Mutating an antibody Fv against fish interleukin-4

The target was interleukin-4, an immune cytokine, here from the bony fish group Clupeocephala. The site took in its C-terminal helix, the tail that follows, and a neighbouring loop.

Target sequence: MRTFLLLVLTLVPVSESKLKIDEILLMEIIQSVNGILNGKGEKMDLDQFIPDIYETGHYSKKTLCQAGMALKGKIPSRSHLQRQLNAYAAYTGTGNCSVSTSGECTMKEFLEKTKACCHYLYSAQRT

Starting Fv: VH: EVQLVESGGGLVQPGGSLRLSCAASGFTLSSYKIHWVRQAPGKGLEWVARIYADDGSTNYADSVKGRFTISADTSKNTAYLQMNSLRAEDTAVYYCARDGDDEEGNAFAYWGQGTLVTVSS VL: DIQMTQSPSSLSASVGDRVTITCRASQDIYTILAWYQQKPGKAPKLLIYSAAALASGVPSRFSGSGSGTDFTLTISSLQPEDFATYYCQQSEDLPLTFGQGTKVEIK

The two are predicted to dock like this:
Amino acid sequence: MRTFLLLVLTLVPVSESKLKIDEILLMEIIQSVNGILNGKGEKMDLDQFIPDIYETGHYSKKTLCQAGMALKGKIPSRSHLQRQLNAYAAYTGTGNCSVSTSGECTMKEFLEKTKACCHYLYSAQRT
Amino acid sequence: EVQLVESGGGLVQPGGSLRLSCAASGFTLSSYKIHWVRQAPGKGLEWVARIYADDGSTNYADSVKGRFTISADTSKNTAYLQMNSLRAEDTAVYYCARDGDDEEGNAFAYWGQGTLVTVSS
Amino acid sequence: DIQMTQSPSSLSASVGDRVTITCRASQDIYTILAWYQQKPGKAPKLLIYSAAALASGVPSRFSGSGSGTDFTLTISSLQPEDFATYYCQQSEDLPLTFGQGTKVEIK
């Protein structure tokens, strides 16, 4: 369903549309993260370690691209979350991002910060 | 170097009008949101309005809606605040401010020096 | 509208003291909170954005924390130049709103 929604929205002309594709992608990522954290969505080892790309507290489109990169090899490439992060990076043109940090955090902390980054980007679009 | 310079403040009677200017340099005004923020003497900060000249969108605080109009002239790299039907409670220093780059996001990284508007009979 | 409430309204402290200022939002603003410093006769200066990120050129004795509705600005070792009024500001939703300010006085 979410992949179908993304495909439909990306194929629809936006000349009269009030649809904000990047806002929709951000909300879909938030929903996927919420489902993982509450146990009702995709299953994931929340205790595994992952690079702490949010250690400075800085949030940006590049930071969200780095989140998608850090998840590679940690979750299935076919997962909704991985696909949604890849789609956002492609839509926003941030595809040349790299991950370089000195520390790690748990997957749970990483996902909570990923959701915070999405909320930040969503509000920047609207304010 | 990013700079914002306000001008156009002064003394005006209630019911009067005044136009403030925010001259921008060191960046292209249409690429960023420009905000007006005011501060009554001895009081806190109050957001007034913003414009994003790229898409022409504007938003206003309820206290000024219908009386104030924010606009931009991209050929002059300048934003404006047209203030009509002025009231005593509009007395304040008016600052223009720019949203930060992606790094500072929604925060106001750059501010002008402010221009004083006094509404008094 | 999202109301921002700062505490305390004013405080006096000595050079070297650890100073803590709090800001509470009337609803969830996630981490979309900035802190500003303002000295008399001057425009506000950005200190912290996104609740915890230090703005360019700001001394590391300043730090921010919090998420949701409760936020804190901390000055780890107060300096004479830190005499000022501090404001929090949310930008989660329009209208953008500021706290009422906290005046920090140096003894």

Nothing here was measured; all structures and outcomes were computed. Numbering is sequential along each chain and follows no antibody scheme. Antibody residues are labelled VH or VL, and unlabelled ones belong to the target. Each design was made from, and compared with, the best one so far, called the reference.

Design 1 was VL Y30D/S50Y. VL Tyr30 in CDR-L1 had rested against His119, while VL Ser50 in CDR-L2 had grazed Gly57 and Tyr120. With the starting Fv as the baseline, the pair lowered predicted affinity and was dropped. No reliable pose emerged, so the cause could have been the ring removed, the ring added, or both.

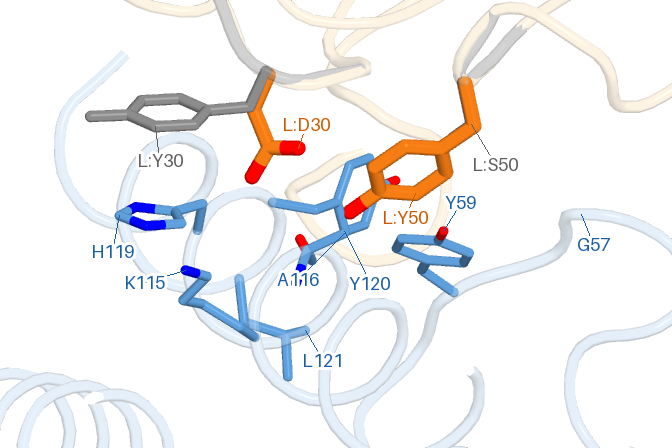
VL Y30D/S50Y laid onto the reference pose near Gly57, His119 and Tyr120, with old side chains gray, new ones orange and target residues blue. Throughout, dashed lines are the polar contacts of just the one model drawn; the text counts only contacts that most of the models share.

Design 2 combined VH D99K with VL I32V. VH Asp99 in CDR-H3 had made no lasting contact, and VL Ile32 in CDR-L1 had packed against His119 and Tyr120. Benchmarked against the reference, this variant ranked higher for predicted binding and replaced it. VH Lys99 hydrogen-bonded to Thr127, and VL Val32 kept only the Tyr120 contact. VH His35 took over from VH Arg50 in bonding to the Thr127 backbone, while VH Lys33 and VH Asn106 gained bonds to the backbones of Gln125 and Tyr120, respectively. Thr127 ends the chain, so its free carboxylate plausibly suited lysine better than aspartate, although neither mutation was tested alone.

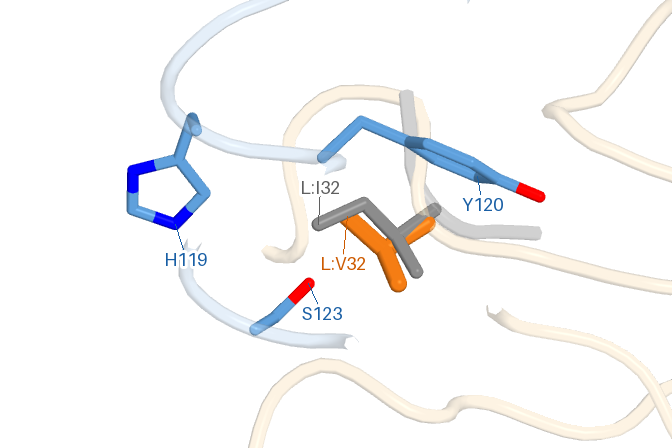
VL I32V beside His119, Tyr120 and Ser123.

Design 3 changed CDR-H3 with VH K99T/E103T/E104T/N106Y. VH Lys99 had bonded to Thr127, VH Glu103 to His58 and Tyr120, and VH Asn106 to Tyr120, Ser123 and Thr127, while VH Glu104 had only brushed Tyr120. With these in place, the binder underperformed the reference in the prediction. It adopted a different pose, with VH Tyr106 against Gln31 and no stable contact from VH Thr99 or VH Thr103. Removing so much hydrogen bonding probably cost the loop its hold on the helix end.

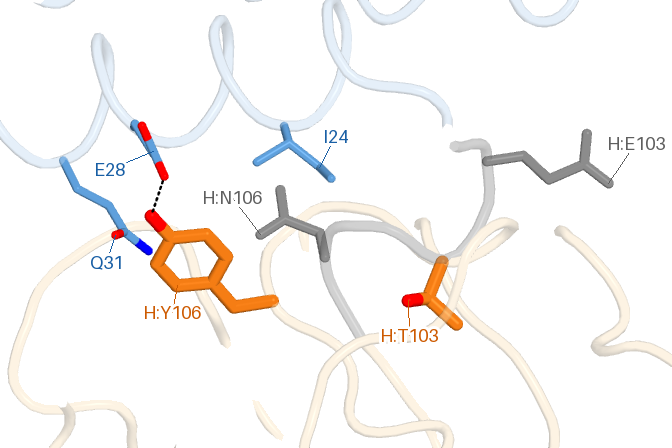
VH E103T/N106Y near Ile24, Glu28 and Gln31, with the old binder laid onto the new pose.

Design 4 was VH D102G alone, at a CDR-H3 aspartate that had skimmed Tyr59, Ser60 and Lys61. Relative to the reference, the mutation lowered computed affinity. VH Gly102 still lay loosely by Tyr59 and Ser60, so the contacts explained little. Glycine may have made the loop too flexible, or removed a useful negative charge near Lys61.

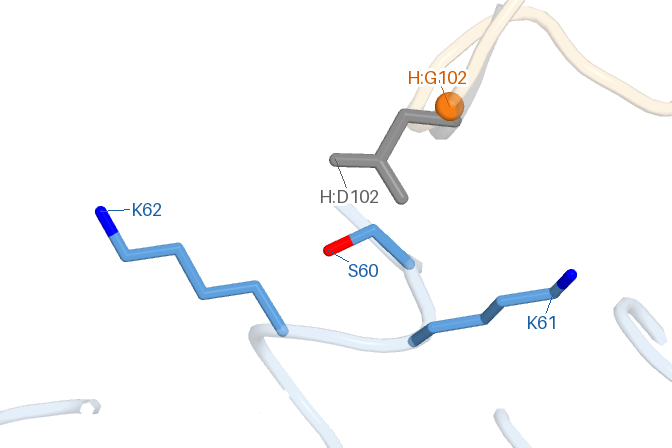
VH D102G beside Ser60, Lys61 and Lys62.

Design 5 joined VH K33I/E103S to VL T31Y/A53L. VH Lys33 in CDR-H1 had held the Gln125 backbone and leaned on Thr127, and VH Glu103 had engaged His58 and Tyr120. VL Thr31 had packed against Tyr59, with VL Ala53 just reaching Gly57 and His58. Against the reference, the variant ranked far lower for predicted binding. It could not be placed with confidence. Lost hydrogen bonds and crowding by the new tyrosine were both possible causes.

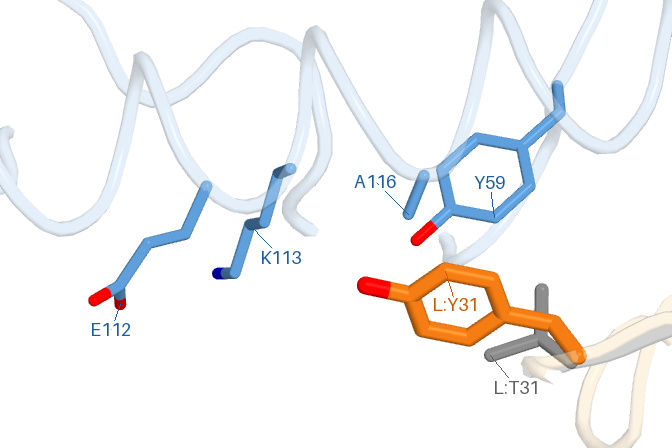
VL T31Y laid onto the reference pose near Tyr59, Glu112, Lys113 and Ala116.

Design 6 was VL E92Y, in CDR-L3, where the glutamate had made only glancing contact with His119, Ser123 and Thr127. With the tyrosine in place, the binder was predicted to outperform the reference, and the mutation was carried forward. VL Tyr92 packed against His119 and hydrogen-bonded to it, and VL Tyr30 gained its own bond to that histidine. Tyrosine likely suited the spot because it offers an imidazole both a flat surface and a hydroxyl partner.

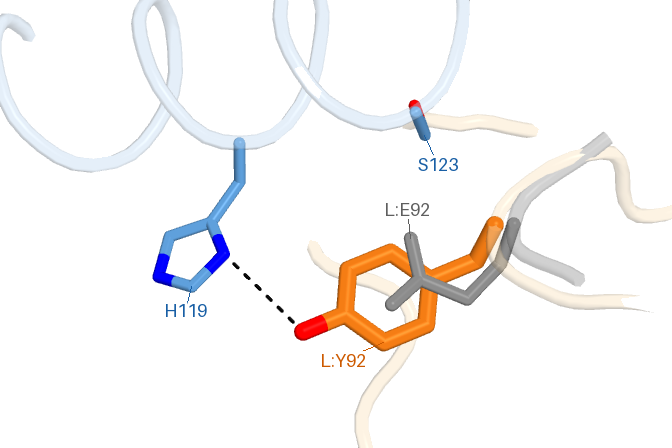
VL E92Y beside His119 and Ser123.

Design 7 was VL Y30L, replacing the other tyrosine that packed against and bonded to His119. With the updated reference as the baseline, it sharply lowered predicted affinity. VL Leu30 touched Ala116 and His119 but could not form the hydrogen bond, and VH Asn106 lost its bonds to Tyr120 and Ser123. Aliphatic packing was apparently no substitute for the ring and its hydroxyl.

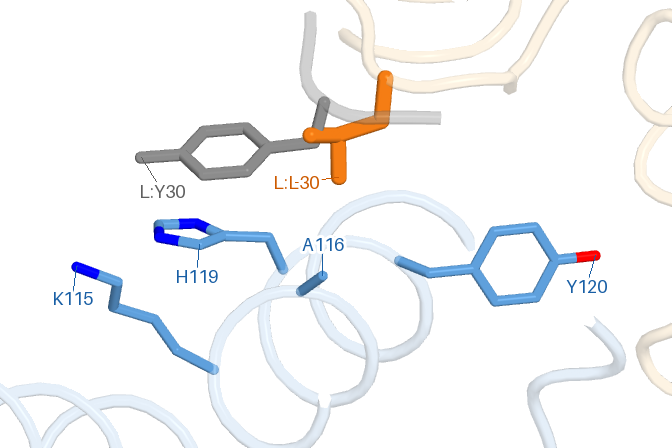
VL Y30L beside Lys115, Ala116, His119 and Tyr120.

Design 8 paired VH Y52F with VL T31I. VH Tyr52 in CDR-H2 had scarcely reached Lys20, and VL Thr31 in CDR-L1 had sat against Tyr59. Benchmarked against the reference, the variant ranked far higher for modelled binding and became the new reference. VL Ile31 spanned Tyr59 and Tyr120, while VH Phe52 remained marginal. VL Ser50 gained a bond to the Gly57 backbone, and the VH Asn106 backbone lost one to Tyr120. A nonpolar side chain between aromatic rings was an appealing explanation, but the two mutations were not separated.

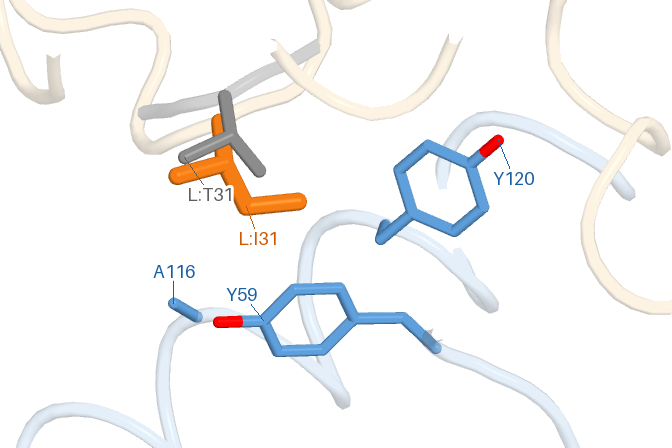
VL T31I beside Tyr59, Ala116 and Tyr120.

Design 9 carried VH R50K/K99D and VL Y30N/S91G. VH Arg50 had bonded to the Arg126 backbone, VH Lys99 and the VL Ser91 backbone had bonded to Thr127, and VL Tyr30 had engaged Ala116 and His119. With these mutations, the binder fell far short of the reference in the prediction. No trustworthy pose was found. Disturbing the grip on both the tail and His119 was a likely cause, consistent with designs 2 and 7.

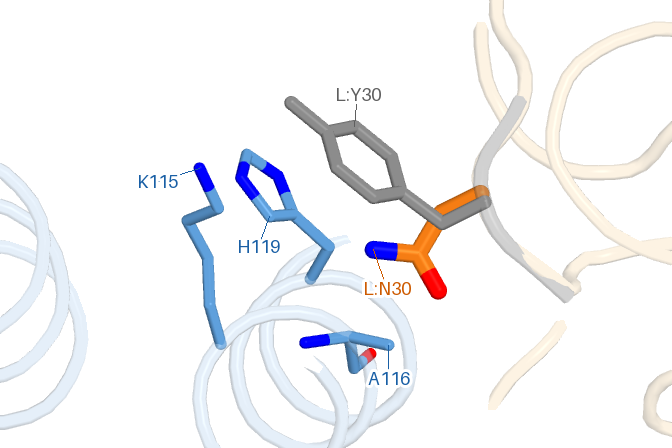
VL Y30N laid onto the reference pose near Lys115, Ala116 and His119.

Design 10 carried VH D102E/G105I and VL I31V/A55Q. In CDR-H3, VH Asp102 had grazed Tyr59, and VH Gly105 had grazed Tyr120 and Ala124. VL Ile31 had packed against Tyr59 and Tyr120, while VL Ala55 in CDR-L2 had no regular partner. Taking the reference as the baseline, the set raised predicted affinity, and all four were kept.

VH Ile105 now packed against Tyr120 and Ala124, and VL Val31 reached Ala116 as well as both tyrosines. VH Glu102 stayed peripheral and VL Gln55 made no lasting contact. VH Lys33 gained a bond to the Ala124 backbone and VH Glu103 settled against His58 and Ser60, though VH His35 and VL Ser91 lost bonds to Thr127. Fuller nonpolar coverage of the helix may have outweighed those losses, but no single mutation could be credited.

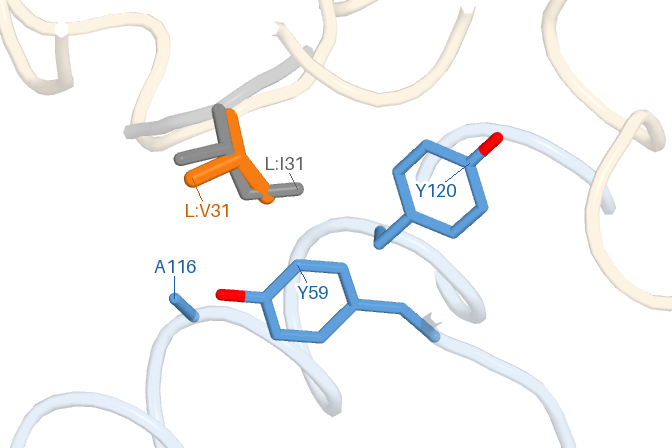
VL I31V beside Tyr59, Ala116 and Tyr120.

Design 11 was VH I105S with VL Y49W/S91T/Y92R. VH Ile105 had covered Tyr120 and Ala124, and VL Ser91 had brushed Ser123 and Thr127. The framework residue VL Tyr49 had packed against and bonded to His58, as VL Tyr92 had with His119. Compared with the reference, the variant ranked far lower for computed binding. VH Ser105 hardly reached the helix, VL Trp49 met His58 without a hydrogen bond, and VL Arg92 let go of His119. New backbone bonds from VL Thr91 to Thr127 and VL Arg92 to Ser123 apparently could not offset the lost packing and histidine bonds.

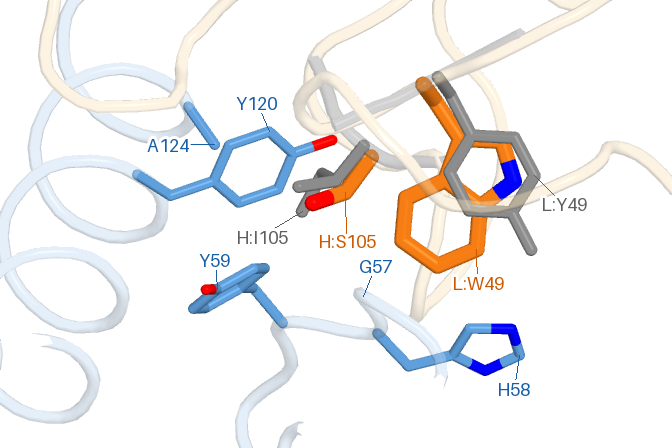
VL Y49W and VH I105S with His58, Tyr59, Tyr120 and Ala124.

Design 12 was VH E103T with VL S91L. VH Glu103 had lain against His58 and Ser60 and bonded to Tyr120 through its backbone, while VL Ser91 had been on the fringe of Ser123 and Thr127. With both in place, the binder roughly matched the reference in predicted binding, and the reference stayed. VH Thr103 kept the His58 packing and the backbone bond, and the VL Leu91 backbone bonded to Thr127. Other hydrogen bonds were traded, with losses at Ala124 and gains at Tyr120 and Thr127. The charge of VH Glu103 seemed dispensable, at least in this pairing.

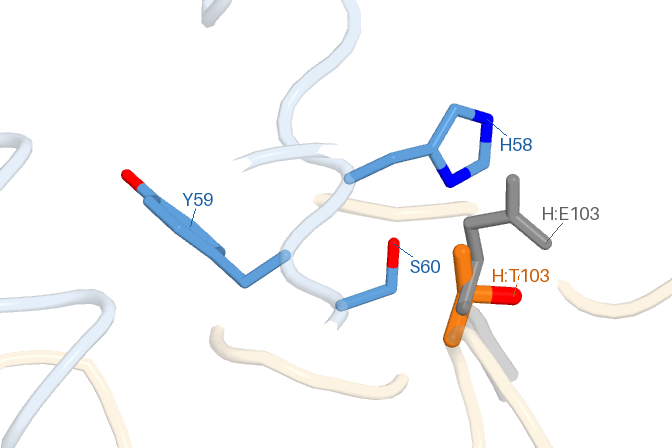
VH E103T beside His58, Tyr59 and Ser60.

Design 13 combined VH D54G/K99L/E102G with VL V31T. VH Asp54 in CDR-H2 had no stable contact, VH Lys99 had bonded to Thr127, VH Glu102 had skimmed Tyr59 and Ser60, and VL Val31 had nestled among Tyr59, Ala116 and Tyr120. Relative to the reference, the set greatly lowered expected affinity. VH Leu99 made no bond to Thr127, VL Thr31 retained only Tyr59, and packing loosened from His58 to Ser60. Several losses probably added up, including the glycine already disfavored in design 4.

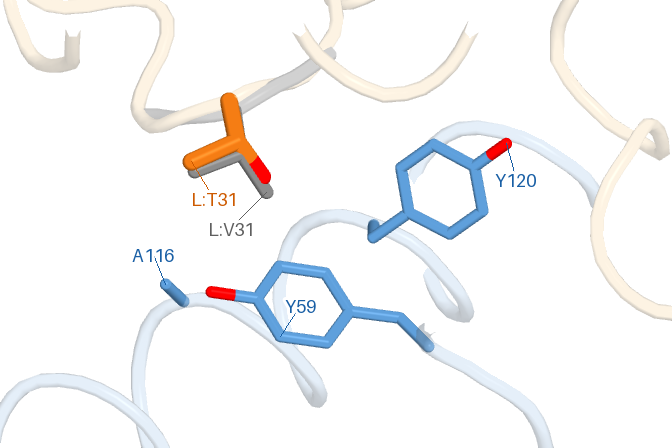
VL V31T beside Tyr59, Ala116 and Tyr120.

Design 14 paired VH N106I with VL L96D. VH Asn106 had packed against Tyr120 and Ala124 and bonded to their backbones, and VL Leu96 in CDR-L3 had supported Thr127. Benchmarked against the reference, the variant ranked lower for predicted binding. VH Ile106 still packed on the helix but lacked the side-chain bonds, VL Asp96 hardly met Thr127, and VH Glu103 lost its contacts. Either losing the amide or putting an acid near the terminal carboxylate could have been responsible.

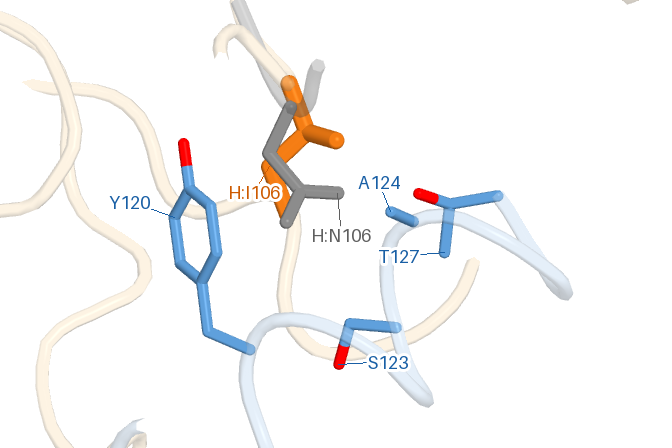
VH N106I beside Tyr120, Ser123, Ala124 and Thr127.

Design 15 carried VH K33R/F52Y and VL Y30L/L96W. VH Lys33 had bonded to the Ala124 and Gln125 backbones and, like VL Leu96, leaned on Thr127. VH Phe52 had grazed Lys20, and VL Tyr30 had held Ala116 and His119. With these in place, the binder was predicted to underperform the reference by a wide margin. Its pose was too uncertain to interpret. VL Y30L had already been costly alone, and the larger side chains may also have crowded the tail.

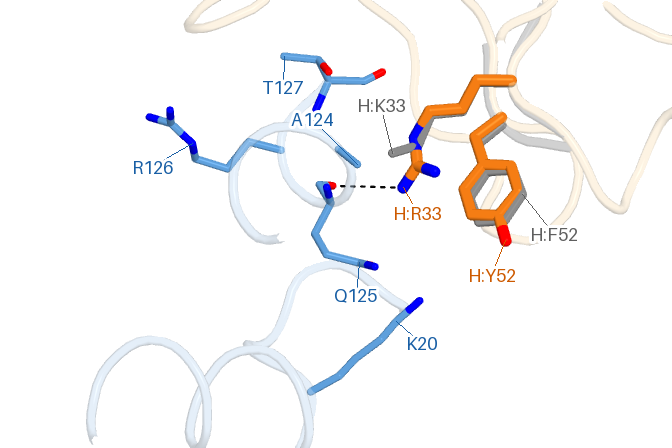
VH K33R/F52Y with Lys20, Ala124, Gln125 and Thr127.

Design 16 was VL Y30D/S91F/Y92R/L96F. Both tyrosines had packed against and bonded to His119, VL Ser91 had brushed Ser123 and Thr127, and VL Leu96 had rested on Thr127. With the reference as the baseline, the mutations lowered predicted affinity steeply. VL Asp30 still touched His119 and the VL Arg92 backbone bonded to Ser123, but neither bonded to the histidine. The phenylalanines made much the same contacts as their predecessors, which cast suspicion on the missing tyrosines.

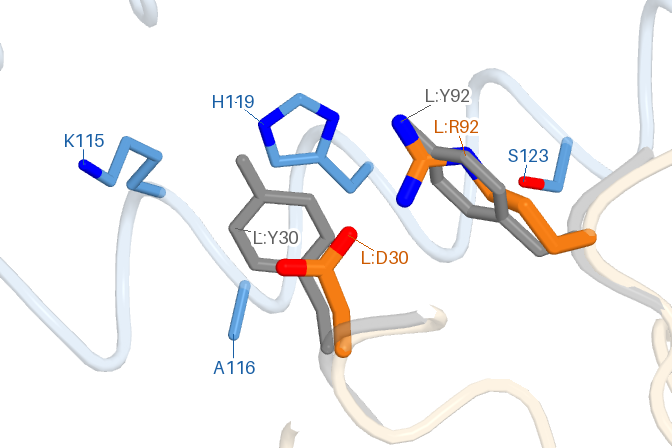
VL Y30D/Y92R beside Lys115, Ala116, His119 and Ser123.

The best overall was design 10, which ranked far above the start for predicted binding and had a confidently modelled interface. It differed from the start by VH Y52F/D99K/D102E/G105I and VL T31V/I32V/A55Q/E92Y.

Final Fv: VH: EVQLVESGGGLVQPGGSLRLSCAASGFTLSSYKIHWVRQAPGKGLEWVARIFADDGSTNYADSVKGRFTISADTSKNTAYLQMNSLRAEDTAVYYCARKGDEEEINAFAYWGQGTLVTVSS VL: DIQMTQSPSSLSASVGDRVTITCRASQDIYVVLAWYQQKPGKAPKLLIYSAAALQSGVPSRFSGSGSGTDFTLTISSLQPEDFATYYCQQSYDLPLTFGQGTKVEIK

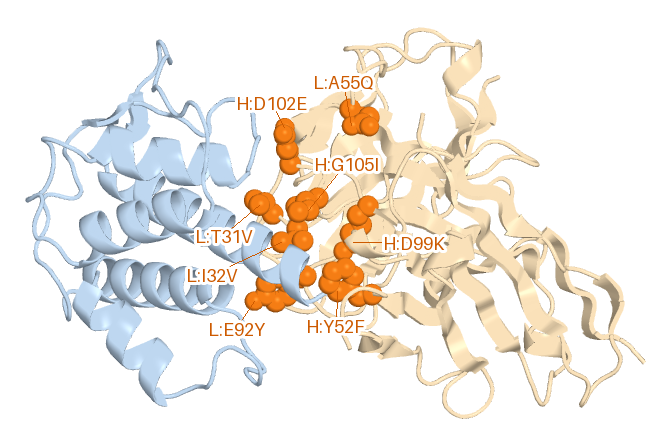
The whole final complex, with the target pale blue, the binder pale orange and side chains that differ from the start as orange spheres.

For this target, the predictions favored tyrosines against the histidines: VL Tyr30 and VL Tyr92 at His119, each supported by a single mutation, and less certainly VL Tyr49 at His58. Around Tyr59, Ala116, Tyr120 and Ala124 they favored branched nonpolar side chains, as in VL Val31, VL Val32 and VH Ile105, with the small VL Ser50 bonding to the Gly57 backbone. At the helix end and tail they favored hydrogen-bond donors, namely VH Lys33, VH Lys99 and VH Asn106, with VL Leu94 and VL Leu96 against Thr127. Those last two groups rested on contacts and combined mutations, so they were less firmly established.

The clearest things to avoid were replacing VL Tyr30 and putting glycine at VH position 102. Designs that placed an acid near Thr127, stripped the tail of its donors or swapped the nonpolar packing for small polar residues were also predicted to bind less well.